# A minibinder for a STAS domain-containing protein

The starting design is a helical, 72-residue minibinder that lays its first and third helices against a mostly helical face of the target, a STAS domain-containing protein.

Target sequence: MVTKKISNDEAFTIERHGDVTVITATPALEKLSFRLEEQAADLILEPIRRQDAPLIVFDLSRVNYFGSMFLALLIRTWKLATASGGSMAISGVTARTRELLRVTSLDIVWPIYDTRSEAVAALELD

Starting binder: DDIIEYYEYLFLVVYSELLKEGKGEEDAEKVLKEYRKDIKEMKEKGGSEEELIKVYRYYNRLLIEIFIKSIQ

Predicted structure:
Amino acid sequence: MVTKKISNDEAFTIERHGDVTVITATPALEKLSFRLEEQAADLILEPIRRQDAPLIVFDLSRVNYFGSMFLALLIRTWKLATASGGSMAISGVTARTRELLRVTSLDIVWPIYDTRSEAVAALELD
Amino acid sequence: DDIIEYYEYLFLVVYSELLKEGKGEEDAEKVLKEYRKDIKEMKEKGGSEEELIKVYRYYNRLLIEIFIKSIQ
Repeated sequence: MVTKKISNDEAFTIERHGDVTVITATPALEKLSFRLEEQAADLILEPIRRQDAPLIVFDLSRVNYFGSMFLALLIRTWKLATASGGSMAISGVTARTRELLRVTSLDIVWPIYDTRSEAVAALELD
Repeated sequence: DDIIEYYEYLFLVVYSELLKEGKGEEDAEKVLKEYRKDIKEMKEKGGSEEELIKVYRYYNRLLIEIFIKSIQ
């Protein structure tokens, strides 16, 4: 597996688990400025644009909060993956981040799994 | 982040992404119109933060539902 750094403070790590790309948000994400979030979005979204039927897992197990800019990133990633015939899932939410997804209604957009392994397995079965 | 600012930004992002799809635009425009009207009225009558949050949540959900359909 190859881990790729996206920002100076490693806001994300990216790993391949078979055909599934796992993007793990780190605590540095909670303090990401708007300008830094745009740069991170380009790094995540550009490779997905080049893939056919991308399978994406966002692992949120290392964070207990995320800002509106990260939600925008999740939405853009999901749109891009879906438009290319792929799919996206969330794993590892805390009670607080699960509630944030619920109150924003984003929990109807993405399946949510307890662990990254469950999410990866689910996406590979599709 | 303030939860109201969260909803405002989320609505703009979803709406913007929806318009790029070329499907669901008319439904989304109706939602936007009602959203702006209801938010304005709630603020003008001095509605509580909780009342305002409920209006934001309602319209964000409607827009997200249209957006999902536009992608599928």

Every structure and effect described here is a model's prediction, plausible but untested by experiment.

On binder helix 1, Y6 hydrogen-bonds to the backbone of target F66 and G67, and Y7 to that of target V103. Binder Y9, L10 and V13 add packing, while E17 forms salt bridges with target R76 and K79. Binder helix 3 runs from R57, on target V103, through R61 and I64 to F67, I68 and I71, which gather around target W78.

Each candidate makes one substitution in the incumbent, the best design so far, and is judged against it.

## Candidate 1: E17L

E17L is predicted to be a large regression from the incumbent. On binder helix 1, E17 pairs with target R76 and K79, whereas leucine offers these basic residues no charge. The model cannot place the candidate with confidence, plausibly because the salt bridges help anchor the helix.

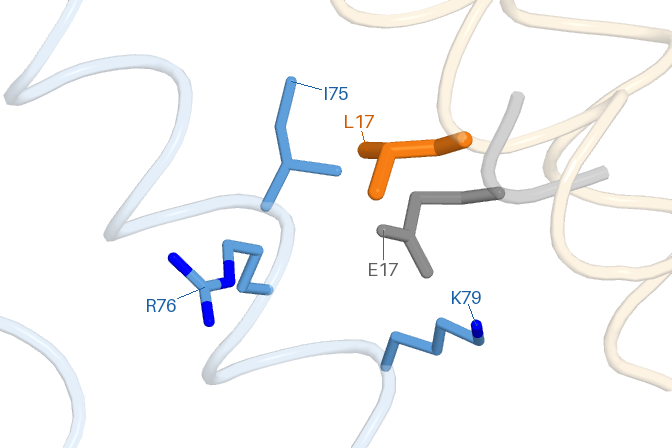
E17L near target I75, R76 and K79, with the old side chain in gray, the new one in orange and target residues in blue. These views use one predicted model apiece and draw its polar contacts as dashes; a bond that most other predictions lack is treated as absent in the text.

## Candidate 2: V13I

V13I is predicted to preserve affinity. Both side chains pack against target A72 from helix 1, although binder Y9 loses contact with target M69. The site seems to accommodate an extra methyl group without profiting from it, and the incumbent stays.

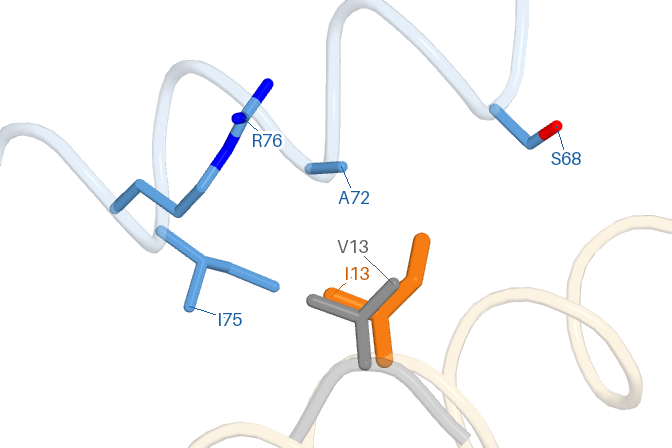
V13I near target S68, A72, I75 and R76.

## Candidate 3: V14D

With V14D, the expected result is a much looser binder. The helix 1 valine only grazes target I75, yet the aspartate version has no reliable docked structure. So small a contact hardly explains the loss; the cost may lie in putting a charge beside a hydrophobic surface.

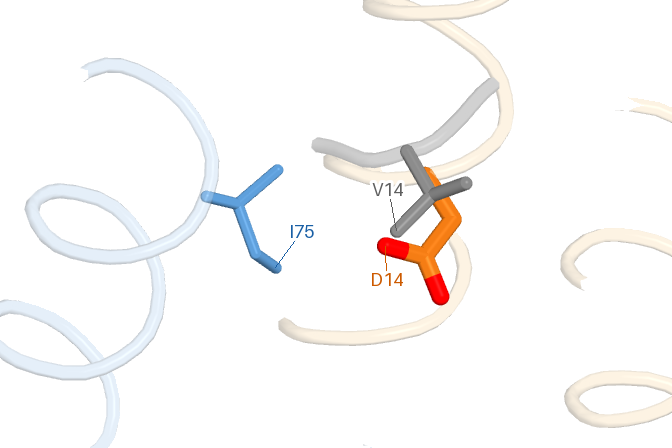
V14D near target I75, with the variant laid onto the earlier design's pose.

## Candidate 4: R57Q

Per the model, R57Q probably leaves recognition intact. On binder helix 3, R57 packs against target V103 and hydrogen-bonds to its backbone, but lies close to the like-charged target R102. Glutamine only brushes V103, so relief from repulsion may offset the lost contact. The incumbent keeps its arginine.

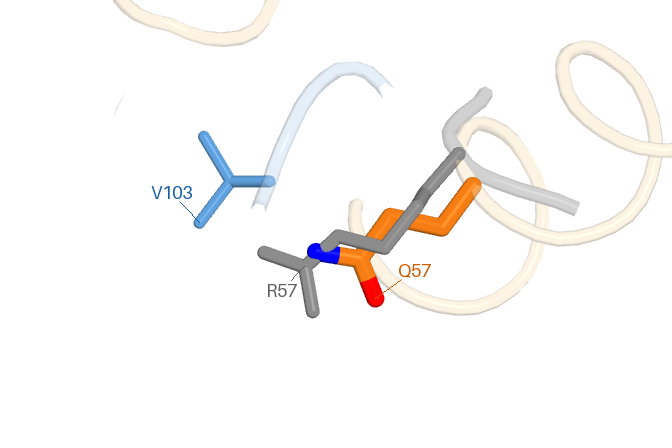
R57Q beside target V103.

## Candidate 5: I64T

I64T registers as a large predicted step back. Binder I64 packs against target I108 from helix 3, and with threonine the binding mode becomes uncertain. Threonine is smaller, more polar and less suited to a helix, any of which could weaken this hydrophobic contact.

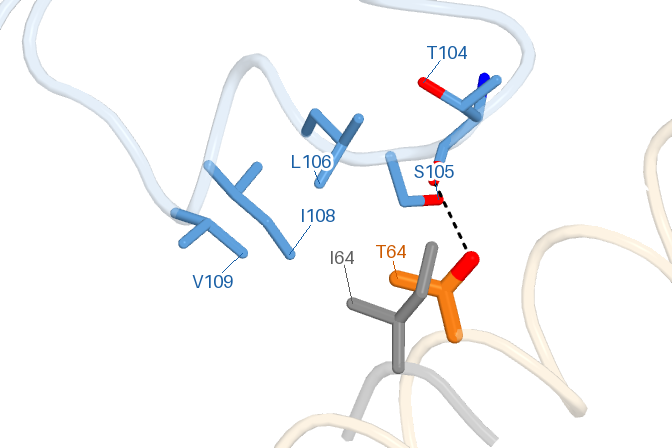
I64T near target T104, S105, L106, I108 and V109.

## Candidate 6: Y9K

Compared with the incumbent, Y9K should bind about equally well, according to the model. The helix 1 tyrosine covers target S68, M69 and A72, while lysine keeps only S68. Binder E17 also loses its salt bridge to target R76, and binder R57 its packing on target V103. The ring appears dispensable, but the substitution brings no gain and is not kept.

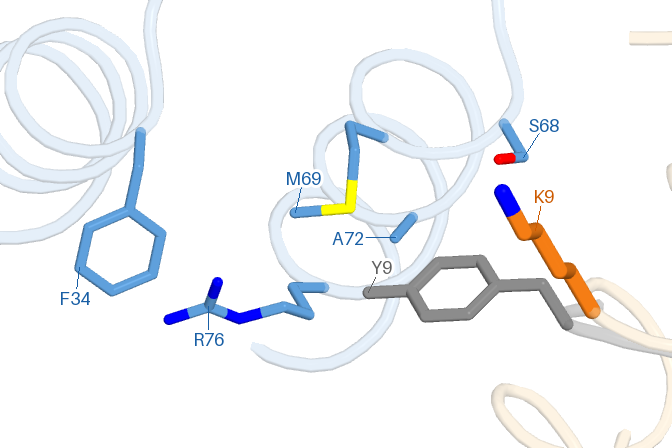
Y9K near target F34, S68, M69, A72 and R76.

## Candidate 7: Y9L

Y9L yields a looser binder in the prediction. Leucine replaces the ring that lies over target S68, M69 and A72, and no dependable pose emerges. Since lysine is tolerated, losing the ring is not a sufficient explanation. This position may prefer a long side chain with a polar tip.

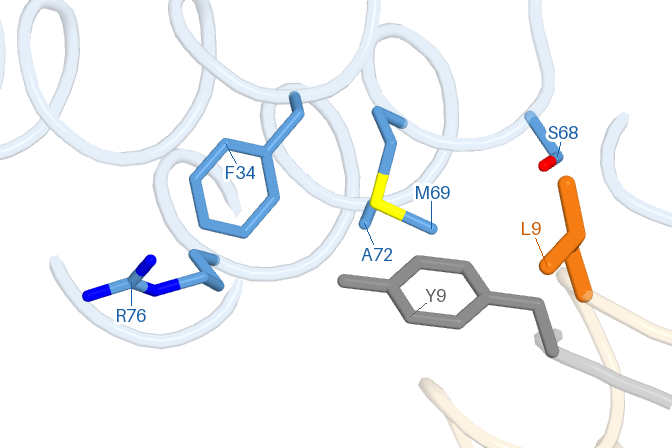
Y9L near target F34, S68, M69, A72 and R76.

## Candidate 8: R61N

The model suggests that R61N severely impairs recognition. Binder R61 reaches from helix 3 to pack on target S105, and the asparagine version fails to settle convincingly. Asparagine is shorter, uncharged and a poorer helix former, but the contacts do not reveal which difference matters.

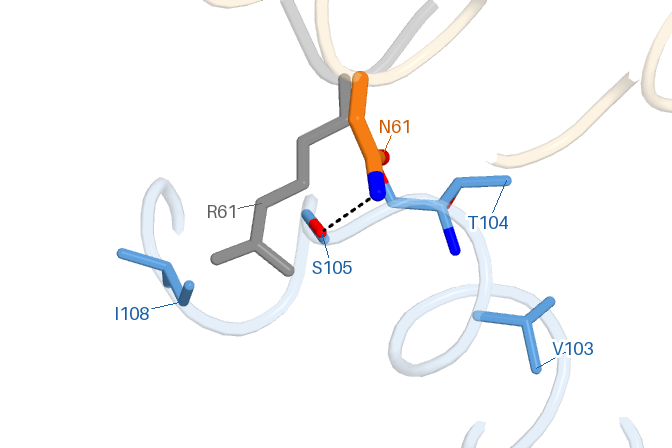
R61N near target V103, T104, S105 and I108.

## Candidate 9: E17Q

E17Q falls far behind the incumbent in the prediction. Glutamine retains glutamate's size and can still hydrogen-bond, but it cannot form the salt bridges to target R76 and K79, and the docking is unresolved. Together with E17L, this points to a need for the negative charge itself.

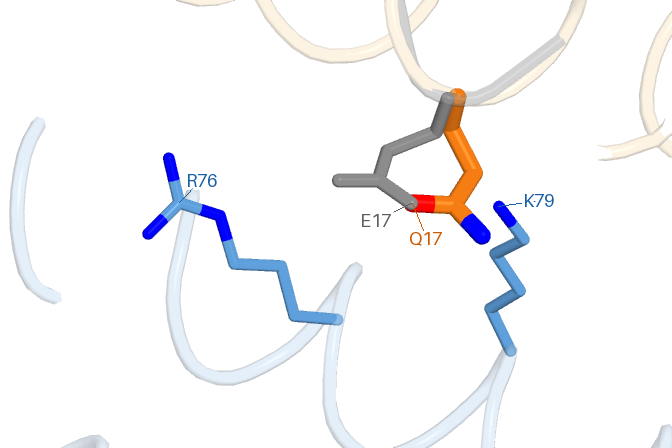
E17Q near target R76 and K79, with the variant laid onto the earlier design's pose.

## Candidate 10: Y7L

Y7L is predicted to enhance affinity. On helix 1, tyrosine packs on target V103 and T104 and hydrogen-bonds to the V103 backbone; leucine keeps only the T104 contact. Binder L10 gains packing on target L71, while binder R61 and I68 lose target S105 and I108, respectively. Removing the bulky ring may let helix 1 seat better, though the contacts alone do not establish why. Y7L becomes the incumbent.

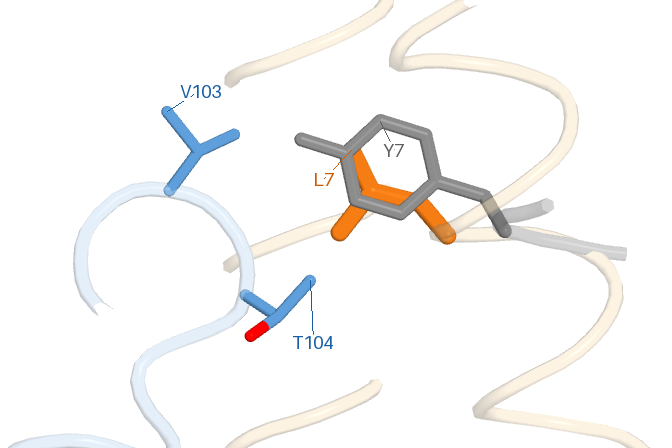
Y7L beside target V103 and T104.

## Candidate 11: E17L

Made in the Y7L incumbent, E17L produces a far weaker predicted binder. Here the glutamate packs on target R76 and K79 but forms a salt bridge only with K79. Leucine again leaves the placement in doubt, suggesting that the charge still matters in this background.

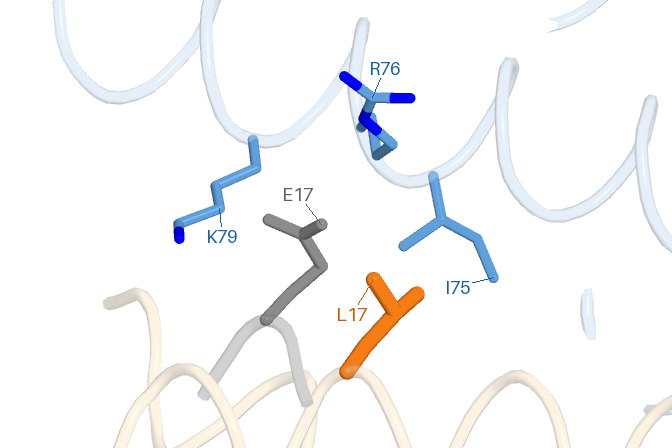
E17L near target I75, R76 and K79.

## Candidate 12: Y6F

In the model, Y6F probably leaves recognition unchanged. The helix 1 tyrosine hydrogen-bonds to the backbone of target F66 and packs on F66, G67 and L100. Phenylalanine lacks the hydroxyl and packs on target G67, S68, L71 and T104, while binder R61 regains target S105. Ring packing seems to suffice, but Y6 is retained.

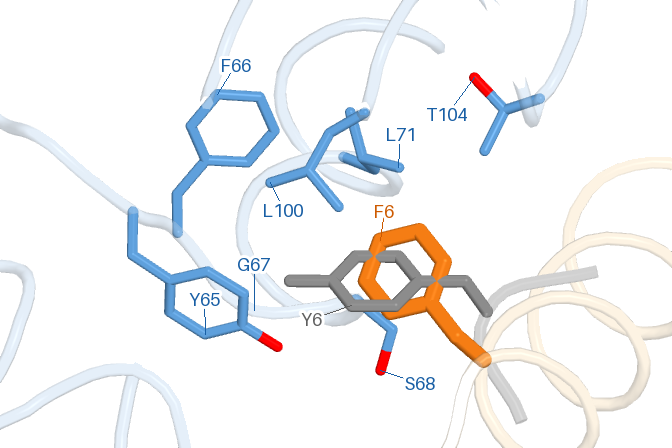
Y6F near target F66, G67, S68, L71, L100 and T104.

## Candidate 13: L7K

L7K is a large predicted improvement on the incumbent. Where leucine packs on target T104, lysine packs on target V103 and forms a salt bridge with target E99. A slender chain with a charged tip plausibly suits this meeting of hydrophobic and acidic surface better than leucine or tyrosine.

The pose also shifts. Binder D2 gains a salt bridge to target R96 and packing on L100, and binder Y6 hydrogen-bonds to the backbone of target S68. Binder Y9 leaves target S68 and M69, and binder E17 stops packing on target K79. The benefit may therefore extend beyond the lysine's own contacts. This candidate becomes the incumbent.

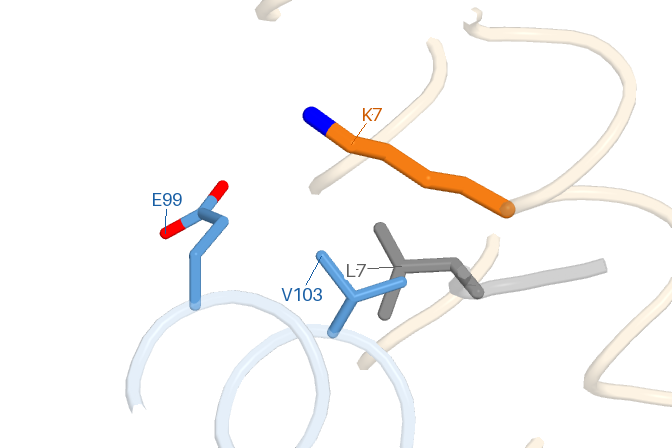
L7K near target E99 and V103, with the old binder laid onto the new pose.

## Candidate 14: N60W

N60W is expected to reduce affinity sharply. From helix 3, binder N60 hydrogen-bonds to the backbone of target V103 and packs on T104. With tryptophan, the model finds no convincing arrangement. The large ring probably crowds a close approach and cannot reproduce the amide's hydrogen bond.

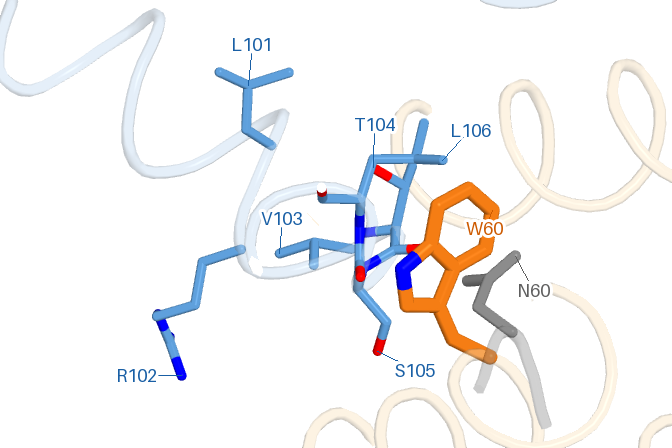
N60W near target R102, V103, T104 and S105, with the variant laid onto the earlier design's pose.

## Candidate 15: R57G

R57G gives a much looser binder, as modelled. In the current pose, binder R57 packs on target R102 and V103 and hydrogen-bonds with R102 and S105 through backbone atoms, despite the like charge of R102. Glycine removes the side chain and may destabilize helix 3, and the complex is no longer well defined.

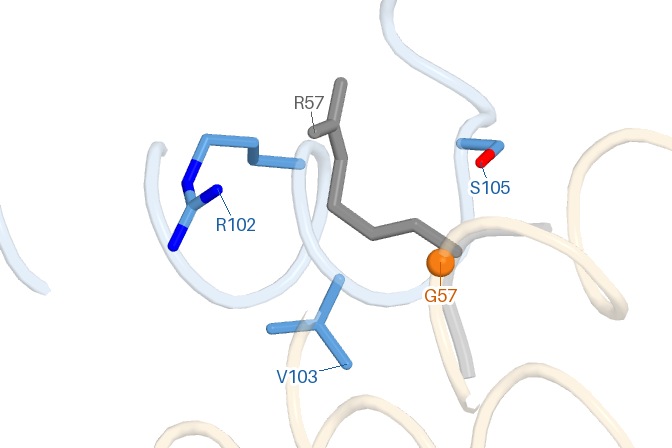
R57G near target R102, V103 and S105, with the variant laid onto the earlier design's pose.

## Candidate 16: D2E

By the model's estimate, D2E probably preserves recognition. In the binder's N-terminal loop, either acid forms a salt bridge with target R96 and packs on target L100. The loop seems able to absorb the extra length, and the incumbent keeps D2.

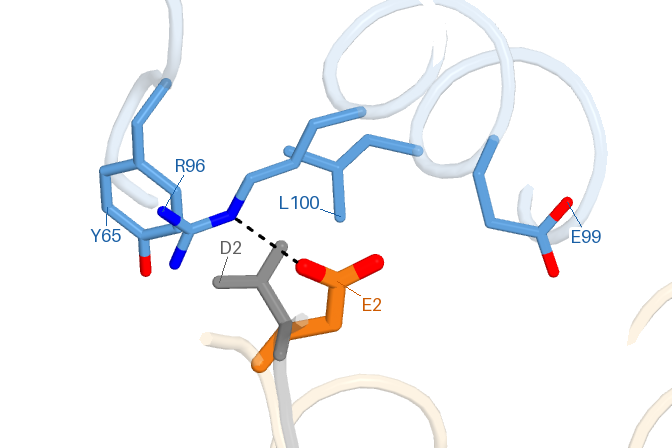
D2E near target Y65, R96, E99 and L100.

## Candidate 17: R57A

R57A marks a steep predicted decline from the incumbent. Alanine is too short to match arginine's contacts along target R102 and V103, and the candidate has no trustworthy pose. Because alanine favors helices, glycine's flexibility is unlikely to be the whole explanation for R57G. A long polar side chain would fit all the results here, although glutamine is tested only before the pose shifts.

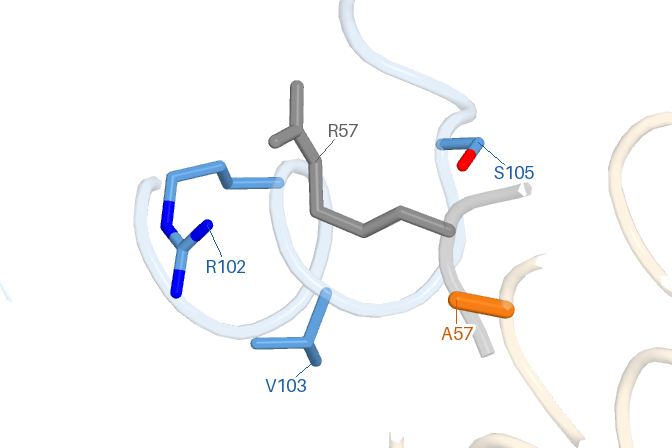
R57A near target R102, V103 and S105.

## Candidate 18: F67Y

F67Y is predicted to maintain affinity. Both rings pack against target W78 and K79 from helix 3, and the added hydroxyl finds no new partner. Aromatic packing appears to serve equally well either way, so the incumbent stands.

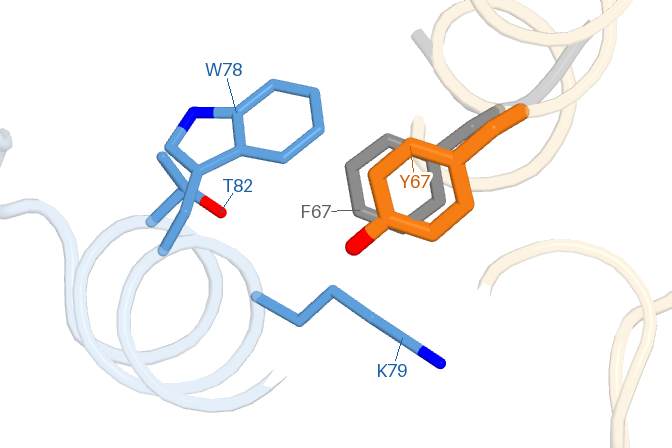
F67Y near target W78, K79 and T82.

## The resulting design

The best design differs from the start only by Y7K, reached through Y7L and then L7K. Its interface is modelled with confidence, and it is predicted to bind far better than the starting design.

Final binder: DDIIEYKEYLFLVVYSELLKEGKGEEDAEKVLKEYRKDIKEMKEKGGSEEELIKVYRYYNRLLIEIFIKSIQ

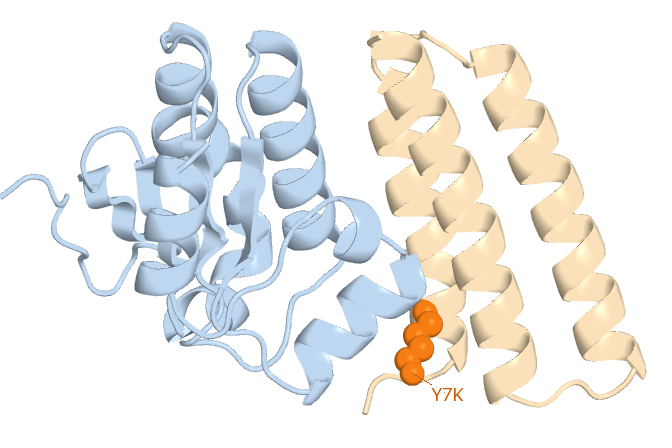
The final complex, with the target in pale blue, the binder in pale orange and the changed side chain, K7, as orange spheres.

## What this target wants

The predictions favor complementary charges along binder helix 1 and the loop before it. Lysine at binder position 7 meets target E99, and either acid at position 2 meets target R96. Glutamate at position 17 faces target R76 and K79, pairing with R76 in the final model, and neutral replacements fare badly.

Between these charges, the models favor hydrophobic packing: an aromatic ring at binder position 6, valine or isoleucine at 13, and valine rather than aspartate at 14, against target I75. Binder L10 also packs here but is never varied. Position 9 accepts tyrosine or lysine better than leucine.

On binder helix 3, the predictions favor a long polar residue at 57, asparagine at 60 and arginine at 61, along the target's R102 to I108 stretch. Isoleucine suits position 64, and either phenylalanine or tyrosine suits 67, against target W78. The changes to avoid on this helix are cutting 57 back to alanine or glycine, adding tryptophan's bulk at 60, and placing short polar residues at 61 or 64.